# Fitting a minibinder to 8-oxo-dGTP diphosphatase

The site on this gammaproteobacterial 8-oxo-dGTP diphosphatase posed a problem of mixed chemistry. Built largely from loops, it set prolines and aromatic rings beside acidic and basic side chains. A binder had to cover the nonpolar surfaces while compensating polar groups for the water they lost.

The target sequence was: MSRHAFNGAKLALLCAEQILVYQRDDKPDIPWPALWDLPGGGREDDETPERCALRELEEEFGLVLDEARLTWGRCYPPRQPGYLPSWLFAGQLHPAEIAAIRFGDEGQHWQLMSIVDFLAHPQAVPHLQARLRDYLGEREESGPASLNPG

The starting minibinder, 76 residues long, was: SEEERRAAREQLYALMRQGNWQVLTPYIASFALPEYLAALRDFDPFDFEGDSPAGVAAWRLFLALALAIIDRALAQ

A model of the two together, with the target as the first chain:
């Protein structure tokens, strides 16, 4: 399947034990109204998933990141016949990049939220919570054998 | 009644805004309109990226179905 055949892409951008999130607009005619969401959005034109996610990041947060900063990525198949897959990418942000955020007009506001709080949040987009767990689980499995000791 | 319909729509929006997706489908099913419940089963808003065109279209159809169920079930 072509990497250009996808519906959208999201970014899990971490800084220490926090993740970059924003609260969606409170409109009944959009999906997930008022829920906490990750940067990203739907495909435009014939872009790759990486270009899609990074374009959305620049549009809504004013951040420009190189594709090499996305150190993990996963394609998630659709649940409905005839729909396209979506992507989650992960990367790290520096404090200077956080300080440089210029939040756009889509969404109510942004914040760094603790990863634990986002994963447990009753108003976070549920499939993004699940996908973030996938990334964190794979990261733990790929790390040093001593990651589990307190 | 009109009052019942208004209250049901407000509850629908409250569940949507609070992220209570685990209760959203059972809430709509509680209105017991089997012909509409089959159609609702084909739309799972949990699989879509937020602002994608396909996601917005699926969500709007889901919302239209939910509102139609409420309006029809409480028309009397």
């Amino acid at each position: 399947m072509s990497r250009h055949a996808f519906n959208g892409a999201k970014l899990a951008l971490l800084c220490a034990e926090q993740i970059l999130v924003y609260q969606r607009d409170d409109k009944p005619d959009i999906p997930w109204p008022a829920l906490w969401d990750l940067p990203g959005g739907g495909r435009e034109d014939d872009e790759t998933p990486e270009r899609c996610a990074l374009r959305e990041l620049e549009e809504e947060f004013g951040l420009v990141l190189d594709e090499a900063r996305l150190t993990w990525g996963r394609c998630y198949p659709p649940r409905q016949p005839g729909y396209l897959p979506s992507w989650l990418f992960a990367g790290q942000l520096h404090p200077a990049e956080i300080a440089a955020i210029r939040f756009g007009d889509e969404g109510q506001h942004w914040q760094l939220m603790s990863i634990v709080d986002f994963l447990a949040h009753p108003q976070a987009v549920p499939h993004l919570q699940a996908r973030l767990r996938d990334y964190l689980g794979e990261r733990e499995e790929s790390g040093p054998a001593s990651l589990n000791p307190g | 009644s009109e009052e019942e319909r208004r209250a049901a729509r407000e509850q629908l929006y409250a569940l949507m805004r609070q992220g209570n997706w685990q209760v959203l489908t059972p809430y709509i099913a509680s209105f017991a309109l089997p012909e509409y419940l089959a159609a609702l089963r084909d739309f799972d808003p949990f699989d879509f990226e937020g602002d994608s065109p396909a996601g917005v279209a699926a969500w709007r159809l889901f919302l239209a179905l939910a509102l139609a169920i409420i309006d029809r079930a409480l028309a009397q």

The binder presented mainly helix 1, helix 4 and the loop preceding helix 4. Each design below introduced replacements into the template, meaning the best design up to that point. All structures and binding outcomes here were computed predictions, not measurements.

## 1. Phe46Asp

If given Phe46Asp, the binder was predicted to bind the target better. The loop phenylalanine had rested against target Trp32 and Pro126, whereas aspartate formed a salt bridge with target Arg131. Neighboring contacts shifted too, with binder Phe48 leaving target Tyr83 for Pro31. A negative charge near this basic part of the target was plausibly worth more than the aromatic packing. This design became the template.

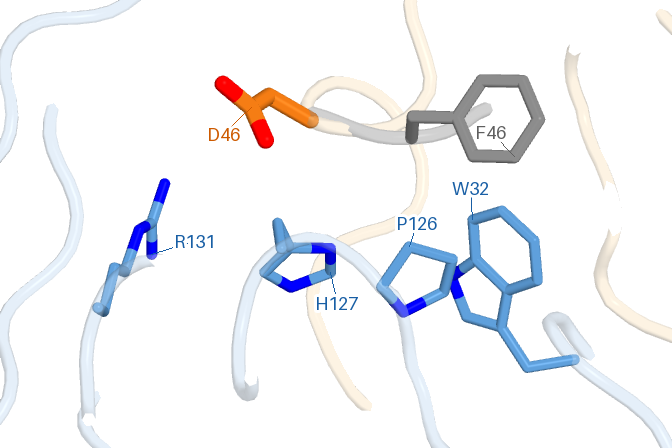
Phe46Asp, with the old side chain in gray, the new one in orange, and target Trp32, Pro126, His127 and Arg131 in blue. The close-ups each come from a single predicted structure, whose polar contacts are dashed; the text follows the consensus of the predictions, so the two can differ.

## 2. Asp42Gln

With Asp42Gln included, the binder was expected to track the template closely. Both residues, in helix 3, hydrogen-bonded to target Gln80 through their backbone, which probably explained why removing the charge mattered little. The template kept aspartate.

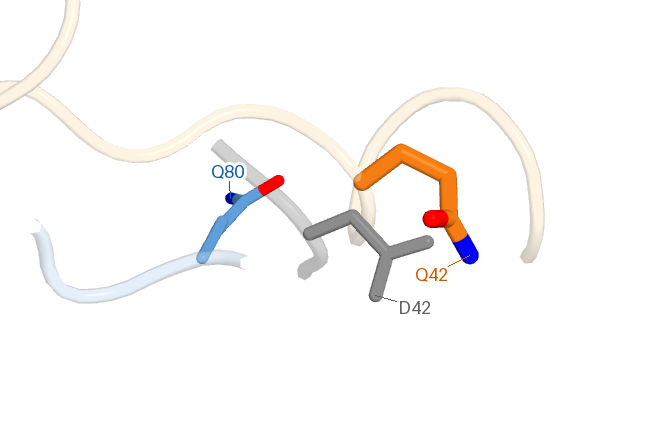
Asp42Gln beside target Gln80.

## 3. Ala54Gln

The Ala54Gln variant outperformed the template in predicted binding. Alanine in helix 4 had only grazed target Asn7. Glutamine lay against target Asn7 and Tyr83 and hydrogen-bonded to the backbone of Leu84, so its length and polar tip apparently put an unused surface to work. The replacement was carried forward.

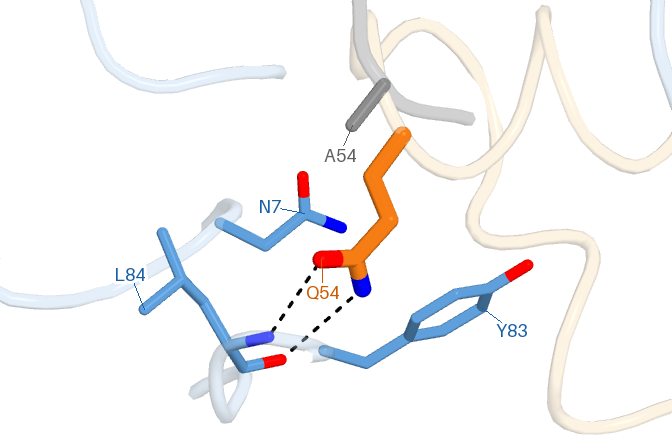
Ala54Gln with target Asn7, Tyr83 and Leu84.

## 4. Pro26Asp

Given Pro26Asp, the binder was predicted to bind better. Neither residue at this helix 2 position made a lasting target contact, and binder Asp46 and Asp47 lost contacts with target Arg79 and Gln80, respectively. The contacts therefore did not explain the gain. Removing proline, which lacks a backbone NH, may have helped the helix. Aspartate joined the template.

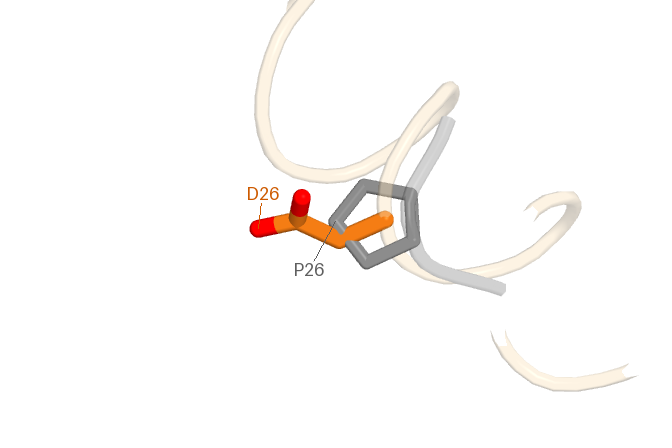
Pro26Asp in the binder, with no target residue near enough to draw.

## 5. Gln54Ala

As long as it carried Gln54Ala, the binder was expected to underperform the template. This reversal removed the hydrogen bond to the target's Leu84 backbone and the packing around it, leaving a marginal contact with target Asn7. New contacts elsewhere, including binder Trp21 against target Trp32, apparently did not compensate. Glutamine stayed.

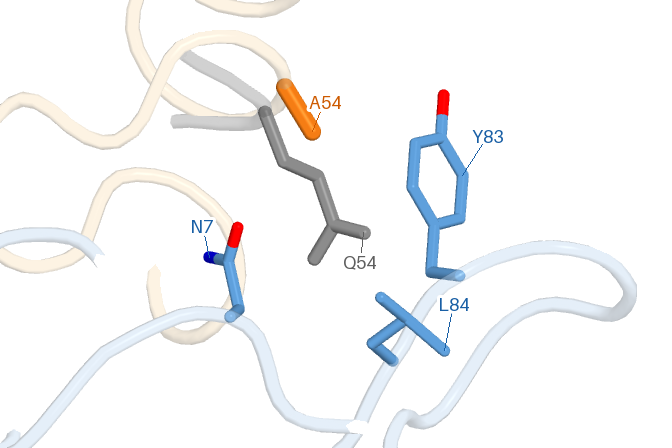
Gln54Ala with target Asn7, Tyr83 and Leu84.

## 6. Val56Leu/Arg60Lys

The Val56Leu/Arg60Lys variant's modelled binding paralleled the template's. In helix 4, leucine leaned on target Ile30 where valine had met Pro31. Lysine scarcely reached target Asp29, giving up arginine's salt bridge and its hydrogen bond to that residue's backbone. Those bonds seemed dispensable here, although the two replacements could have offset each other. Neither was kept.

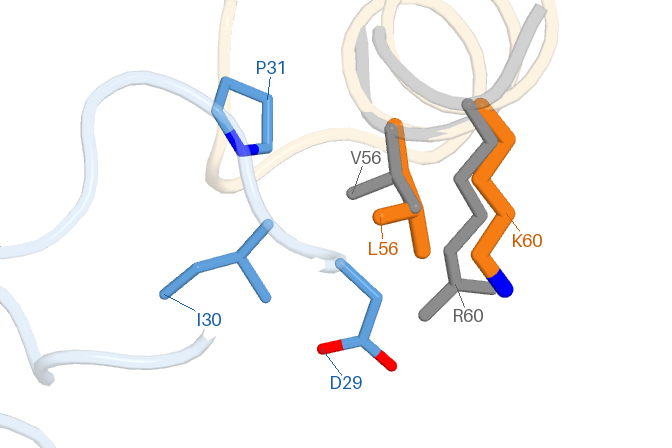
Val56Leu/Arg60Lys along target Asp29, Ile30 and Pro31.

## 7. Pro45Lys

If given Pro45Lys, the binder was predicted to bind about as well as before. Lysine preserved the loop proline's contact with target Trp32 and also reached Pro126. The added packing may have been balanced by the cost of ordering a more flexible residue. Proline remained.

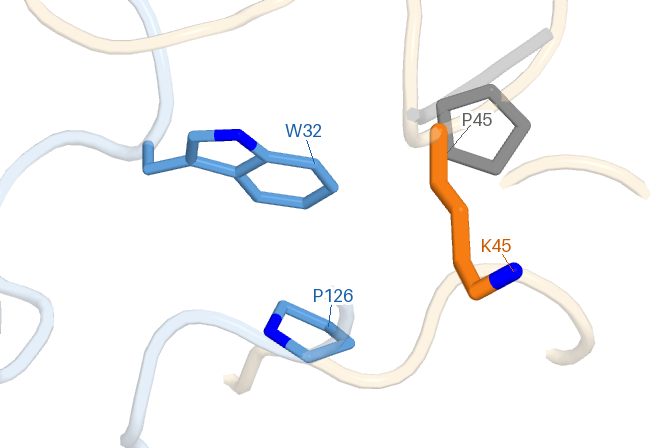
Pro45Lys near target Trp32 and Pro126.

## 8. Ser52Thr

With Ser52Thr in place, predicted binding stayed close to the template's. The loop serine had touched and hydrogen-bonded to target Asn7, while threonine, with its extra methyl group, settled against target Gly42. Other contacts came and went, suggesting a roughly even exchange. The template was unchanged.

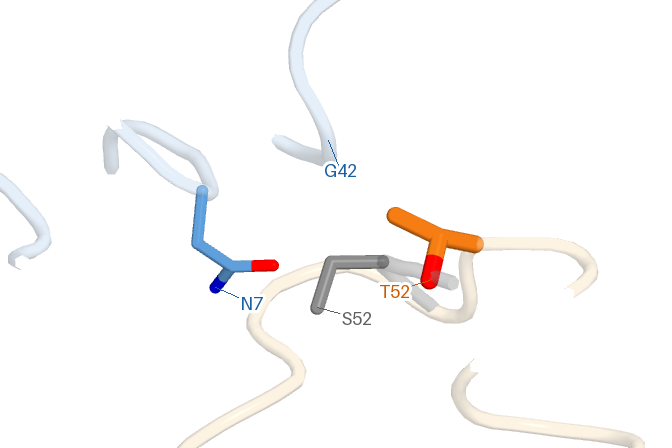
Ser52Thr with target Asn7 and Gly42.

## 9. Arg17Ser

The Arg17Ser variant roughly matched the template in computed binding. Arginine in helix 1 had packed against target Asp26 and formed a salt bridge with it. Serine offered a hydrogen bond instead, and the binder's backbone bond to target Gln123 survived. A small polar partner thus seemed sufficient, but the replacement was not adopted.

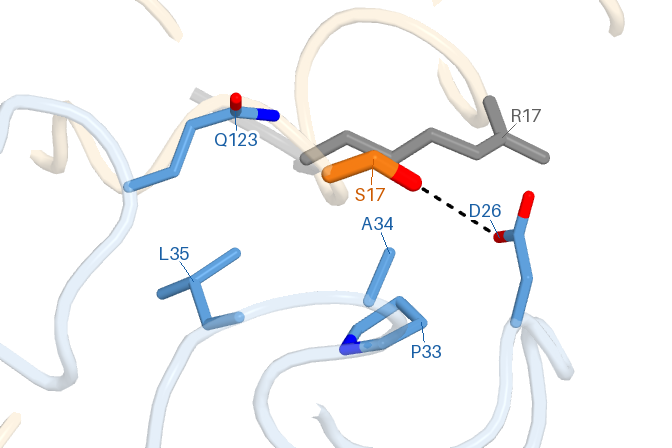
Arg17Ser with target Asp26, Pro33, Ala34, Leu35 and Gln123.

## 10. Trp59Val

Given Trp59Val, the binder was predicted to bind far worse. From helix 4, tryptophan had covered target Asp29, Ile30, Pro31 and Pro33 and hydrogen-bonded to the backbone of Pro28 and Ile30. The valine variant could not be placed reliably on the target, so its contacts were unknown. Valine has neither the broad ring nor the NH donor of an indole, and the binder had probably lost an anchor. Tryptophan was retained.

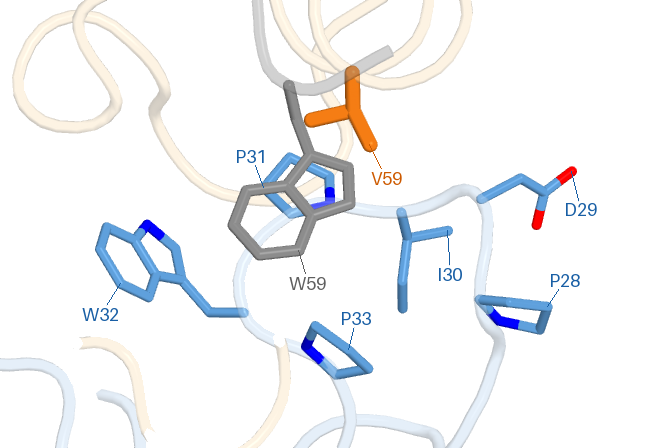
Trp59Val beside the target stretch from Pro28 to Pro33.

## 11. Asp42Arg/Asp44Gly

As long as Asp42Arg/Asp44Gly was included, the binder was expected to outbind the template. Arginine kept the backbone hydrogen bond from helix 3 to target Gln80, while glycine in the loop surrendered packing and a salt bridge with target Arg79. Nearby, the backbone of binder Pro45 gained a hydrogen bond to target His127, and binder Asp47 gained one to target Gln80.

Glycine may have let the loop settle differently, or removing acids may have eased repulsion within this acidic stretch. Neither replacement was tested alone, so the credit belonged to the pair, and both entered the template.

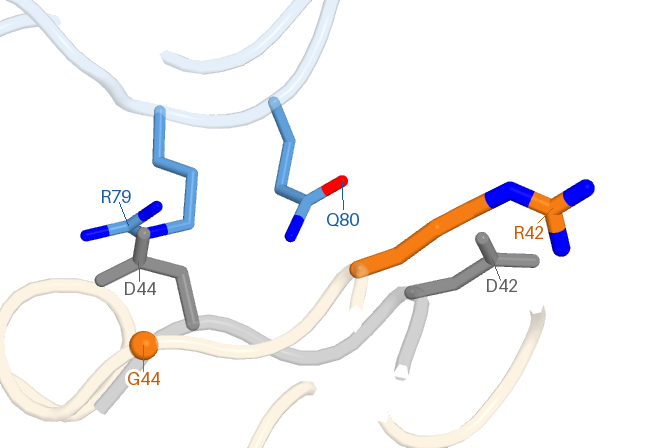
Asp42Arg/Asp44Gly with target Arg79 and Gln80.

## 12. Asp47Pro/Arg60Leu

The Asp47Pro/Arg60Leu variant fell far below the template in predicted binding. Proline in the loop lost aspartate's packing against target Arg79 and Gln80 and its hydrogen bond to Gln80. Leucine in helix 4 still touched target Asp29 but could not reproduce arginine's polar bonds. The backbone bonds from binder Arg42 and Pro45 to the target also disappeared.

Since design 6 had tolerated losing the bonds to target Asp29, distortion of the loop by proline was a reasonable suspicion, though this pair could not establish it. Both replacements were discarded.

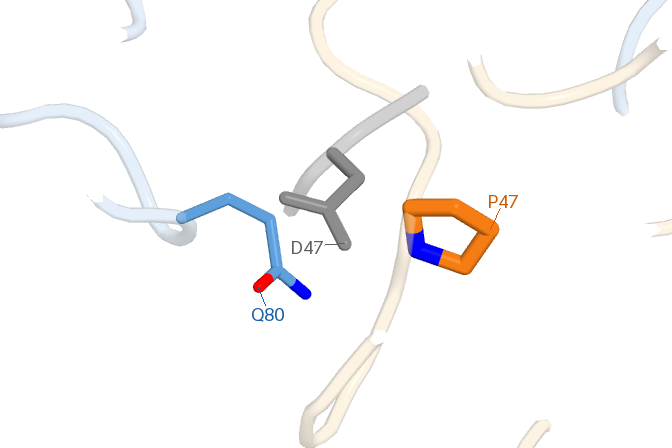
Asp47Pro near target Gln80, with the old binder superimposed on the new pose.

## 13. Gln54Tyr

If given Gln54Tyr, the binder was predicted to bind much worse. Tyrosine still met target Asn7 and Tyr83 but made no hydrogen bond to the Leu84 backbone. Alanine had also lacked that bond and suffered less, on an earlier template, so the bulky ring may have added a penalty. Consistent with this, binder Asp46 lost a salt bridge to target Arg79, and binder Asp47 its hydrogen bond to target Gln80. Glutamine was kept.

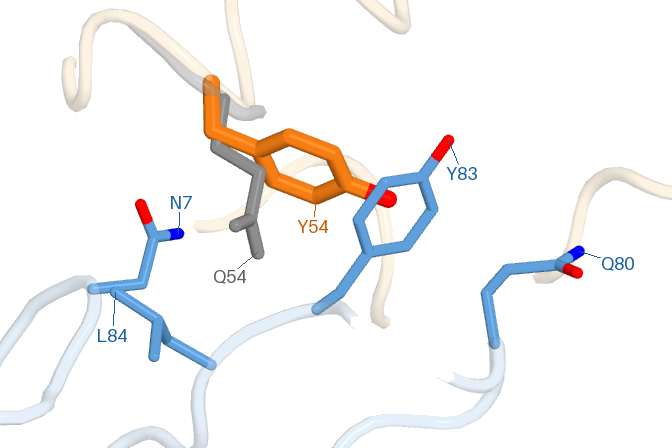
Gln54Tyr among target Asn7, Gln80, Tyr83 and Leu84.

## 14. Leu61Glu

With Leu61Glu included, the binder was expected to stay level with the template. Leucine in helix 4 had no persistent target contact, and glutamate merely brushed target Tyr83. The position seemed too peripheral for the new charge to matter, and leucine remained.

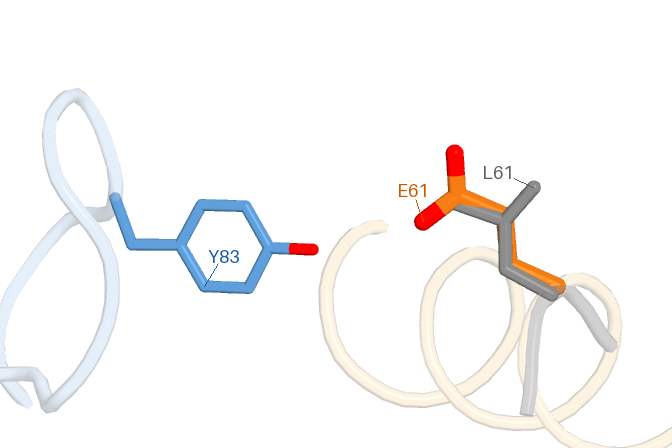
Leu61Glu near target Tyr83.

## 15. Gly55Leu

The Gly55Leu variant underperformed the template in modelled binding. Both residues made only glancing contact from helix 4 with target Asn7 and Pro31, which explained little. Farther away, despite some gains, binder Pro45 lost its contacts with target Trp32 and His127, and binder Asp46 also came away from that histidine. The added bulk may have altered how the binder sat. Glycine stayed.

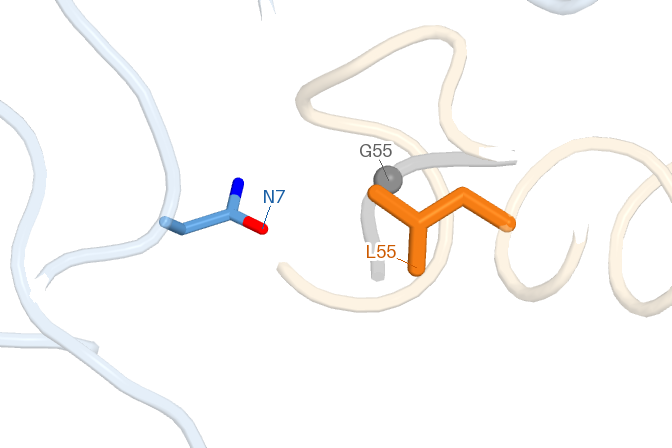
Gly55Leu beside target Asn7.

## 16. Asp46Glu

Given Asp46Glu, the binder was predicted to bind much as before. In this template, the loop aspartate formed a salt bridge with target Arg79 and touched His127. Glutamate lay against both without the bridge. Read alongside design 1, this suggested that an acid near the basic patch mattered more than any particular ion pair. Aspartate was retained.

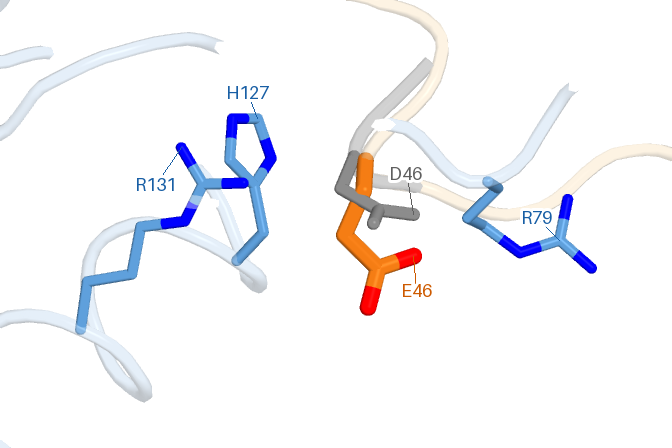
Asp46Glu with target Arg79, His127 and Arg131.

## 17. Arg42Lys

With Arg42Lys present, the binder was expected to follow the template closely. Lysine made the same backbone hydrogen bond to target Gln80 as arginine, aspartate and glutamine had, supporting the inference that this helix 3 position worked mainly through its main chain. The template kept arginine.

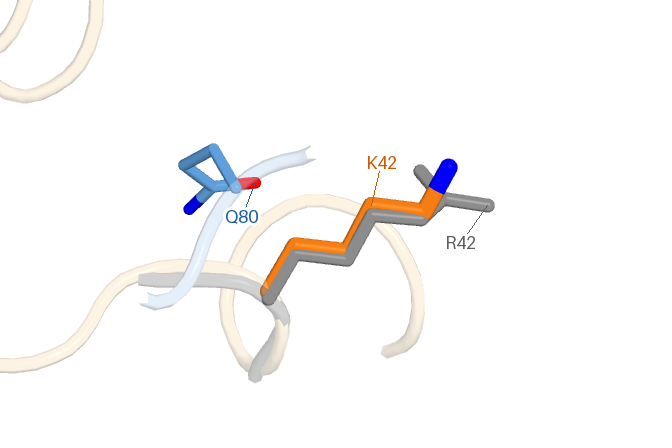
Arg42Lys beside target Gln80.

## 18. Ala58Lys

The Ala58Lys variant's predicted binding fell short of the template's. Lysine reached from helix 4 to lie against target Tyr83, which alanine had hardly touched. However, binder Asp47 lost packing with target Gln80, as did binder Trp59 with target Trp32. The long, charged side chain may have gained its contact at the expense of more useful ones, and it was not carried forward.

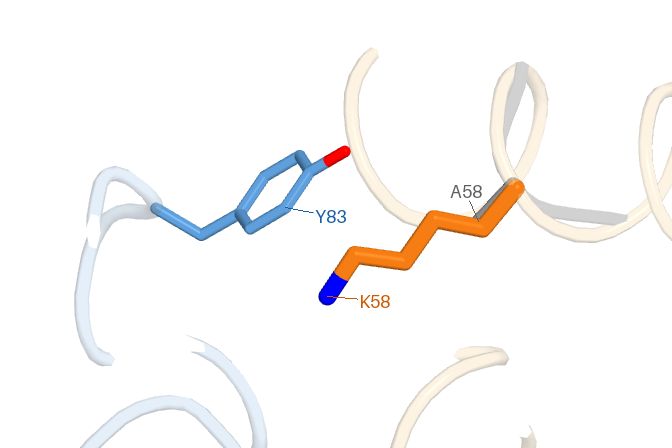
Ala58Lys next to target Tyr83.

## 19. Phe48Met

If given Phe48Met, the binder was predicted to bind essentially no differently. Methionine lost the loop phenylalanine's contact with target Pro31 but kept both its packing against target Trp32 and the hydrogen bond from its own backbone to that residue. A flexible hydrophobic side chain apparently served as well as a ring. The template was unchanged.

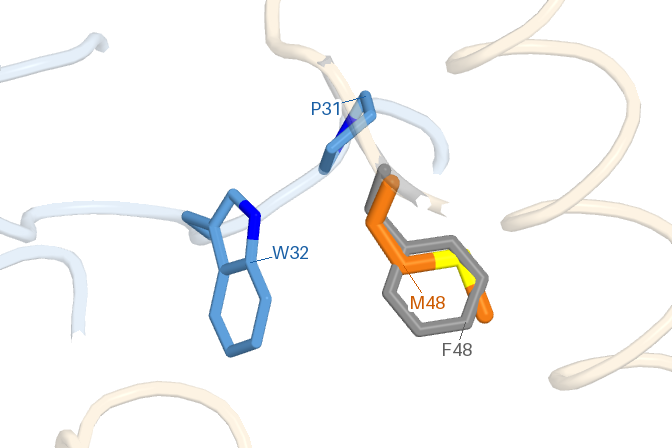
Phe48Met with target Pro31 and Trp32.

## The resulting binder

The best design overall was design 11, which carried Pro26Asp/Asp42Arg/Asp44Gly/Phe46Asp/Ala54Gln relative to the start. It was predicted to bind far better than the starting binder, and its interface was modelled with confidence.

Its sequence was: SEEERRAAREQLYALMRQGNWQVLTDYIASFALPEYLAALRRFGPDDFEGDSPQGVAAWRLFLALALAIIDRALAQ

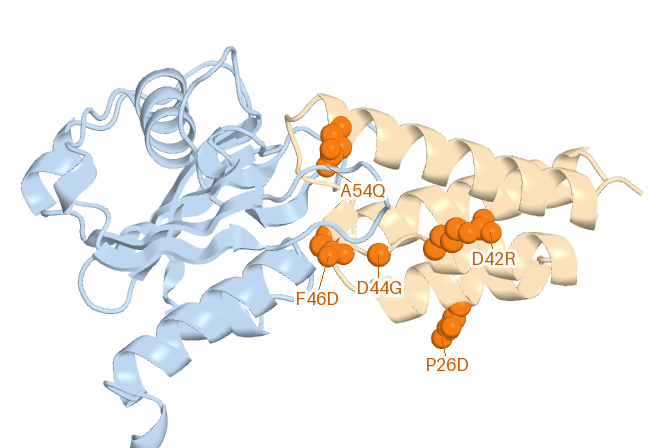
The whole final complex, with the target in pale blue, the binder in pale orange and the side chains that differ from the start as orange spheres.

## What this target wanted from a binder

In helix 4, the predictions favored side chains that combined packing with hydrogen bonds to the target's backbone: tryptophan at binder position 59, against the target loop from Pro28 to Pro33, and glutamine at binder position 54, reaching target Leu84.

In the binder's loop, they favored an acid at 46, near target Arg79 and Arg131, and accepted phenylalanine or methionine at 48, against target Trp32. Binder Asp47 hydrogen-bonded to target Gln80, while binder Glu49 and Asp51, which were never varied, formed salt bridges with target Arg131 and Arg24. Binder Arg42 and Gly44 were favored as a pair, and aspartate was preferred to proline at binder position 26, away from the interface. The binder tolerated the alternatives tried at 17, 45, 52 and 61.

The predictions argued against shrinking binder Trp59 to valine, exchanging Gln54 for alanine or tyrosine, putting large side chains at 55 or 58, and combining proline at 47 with leucine at 60. Extra contact at one position was no guarantee of better predicted binding, particularly when the binder's loop lost contacts in return.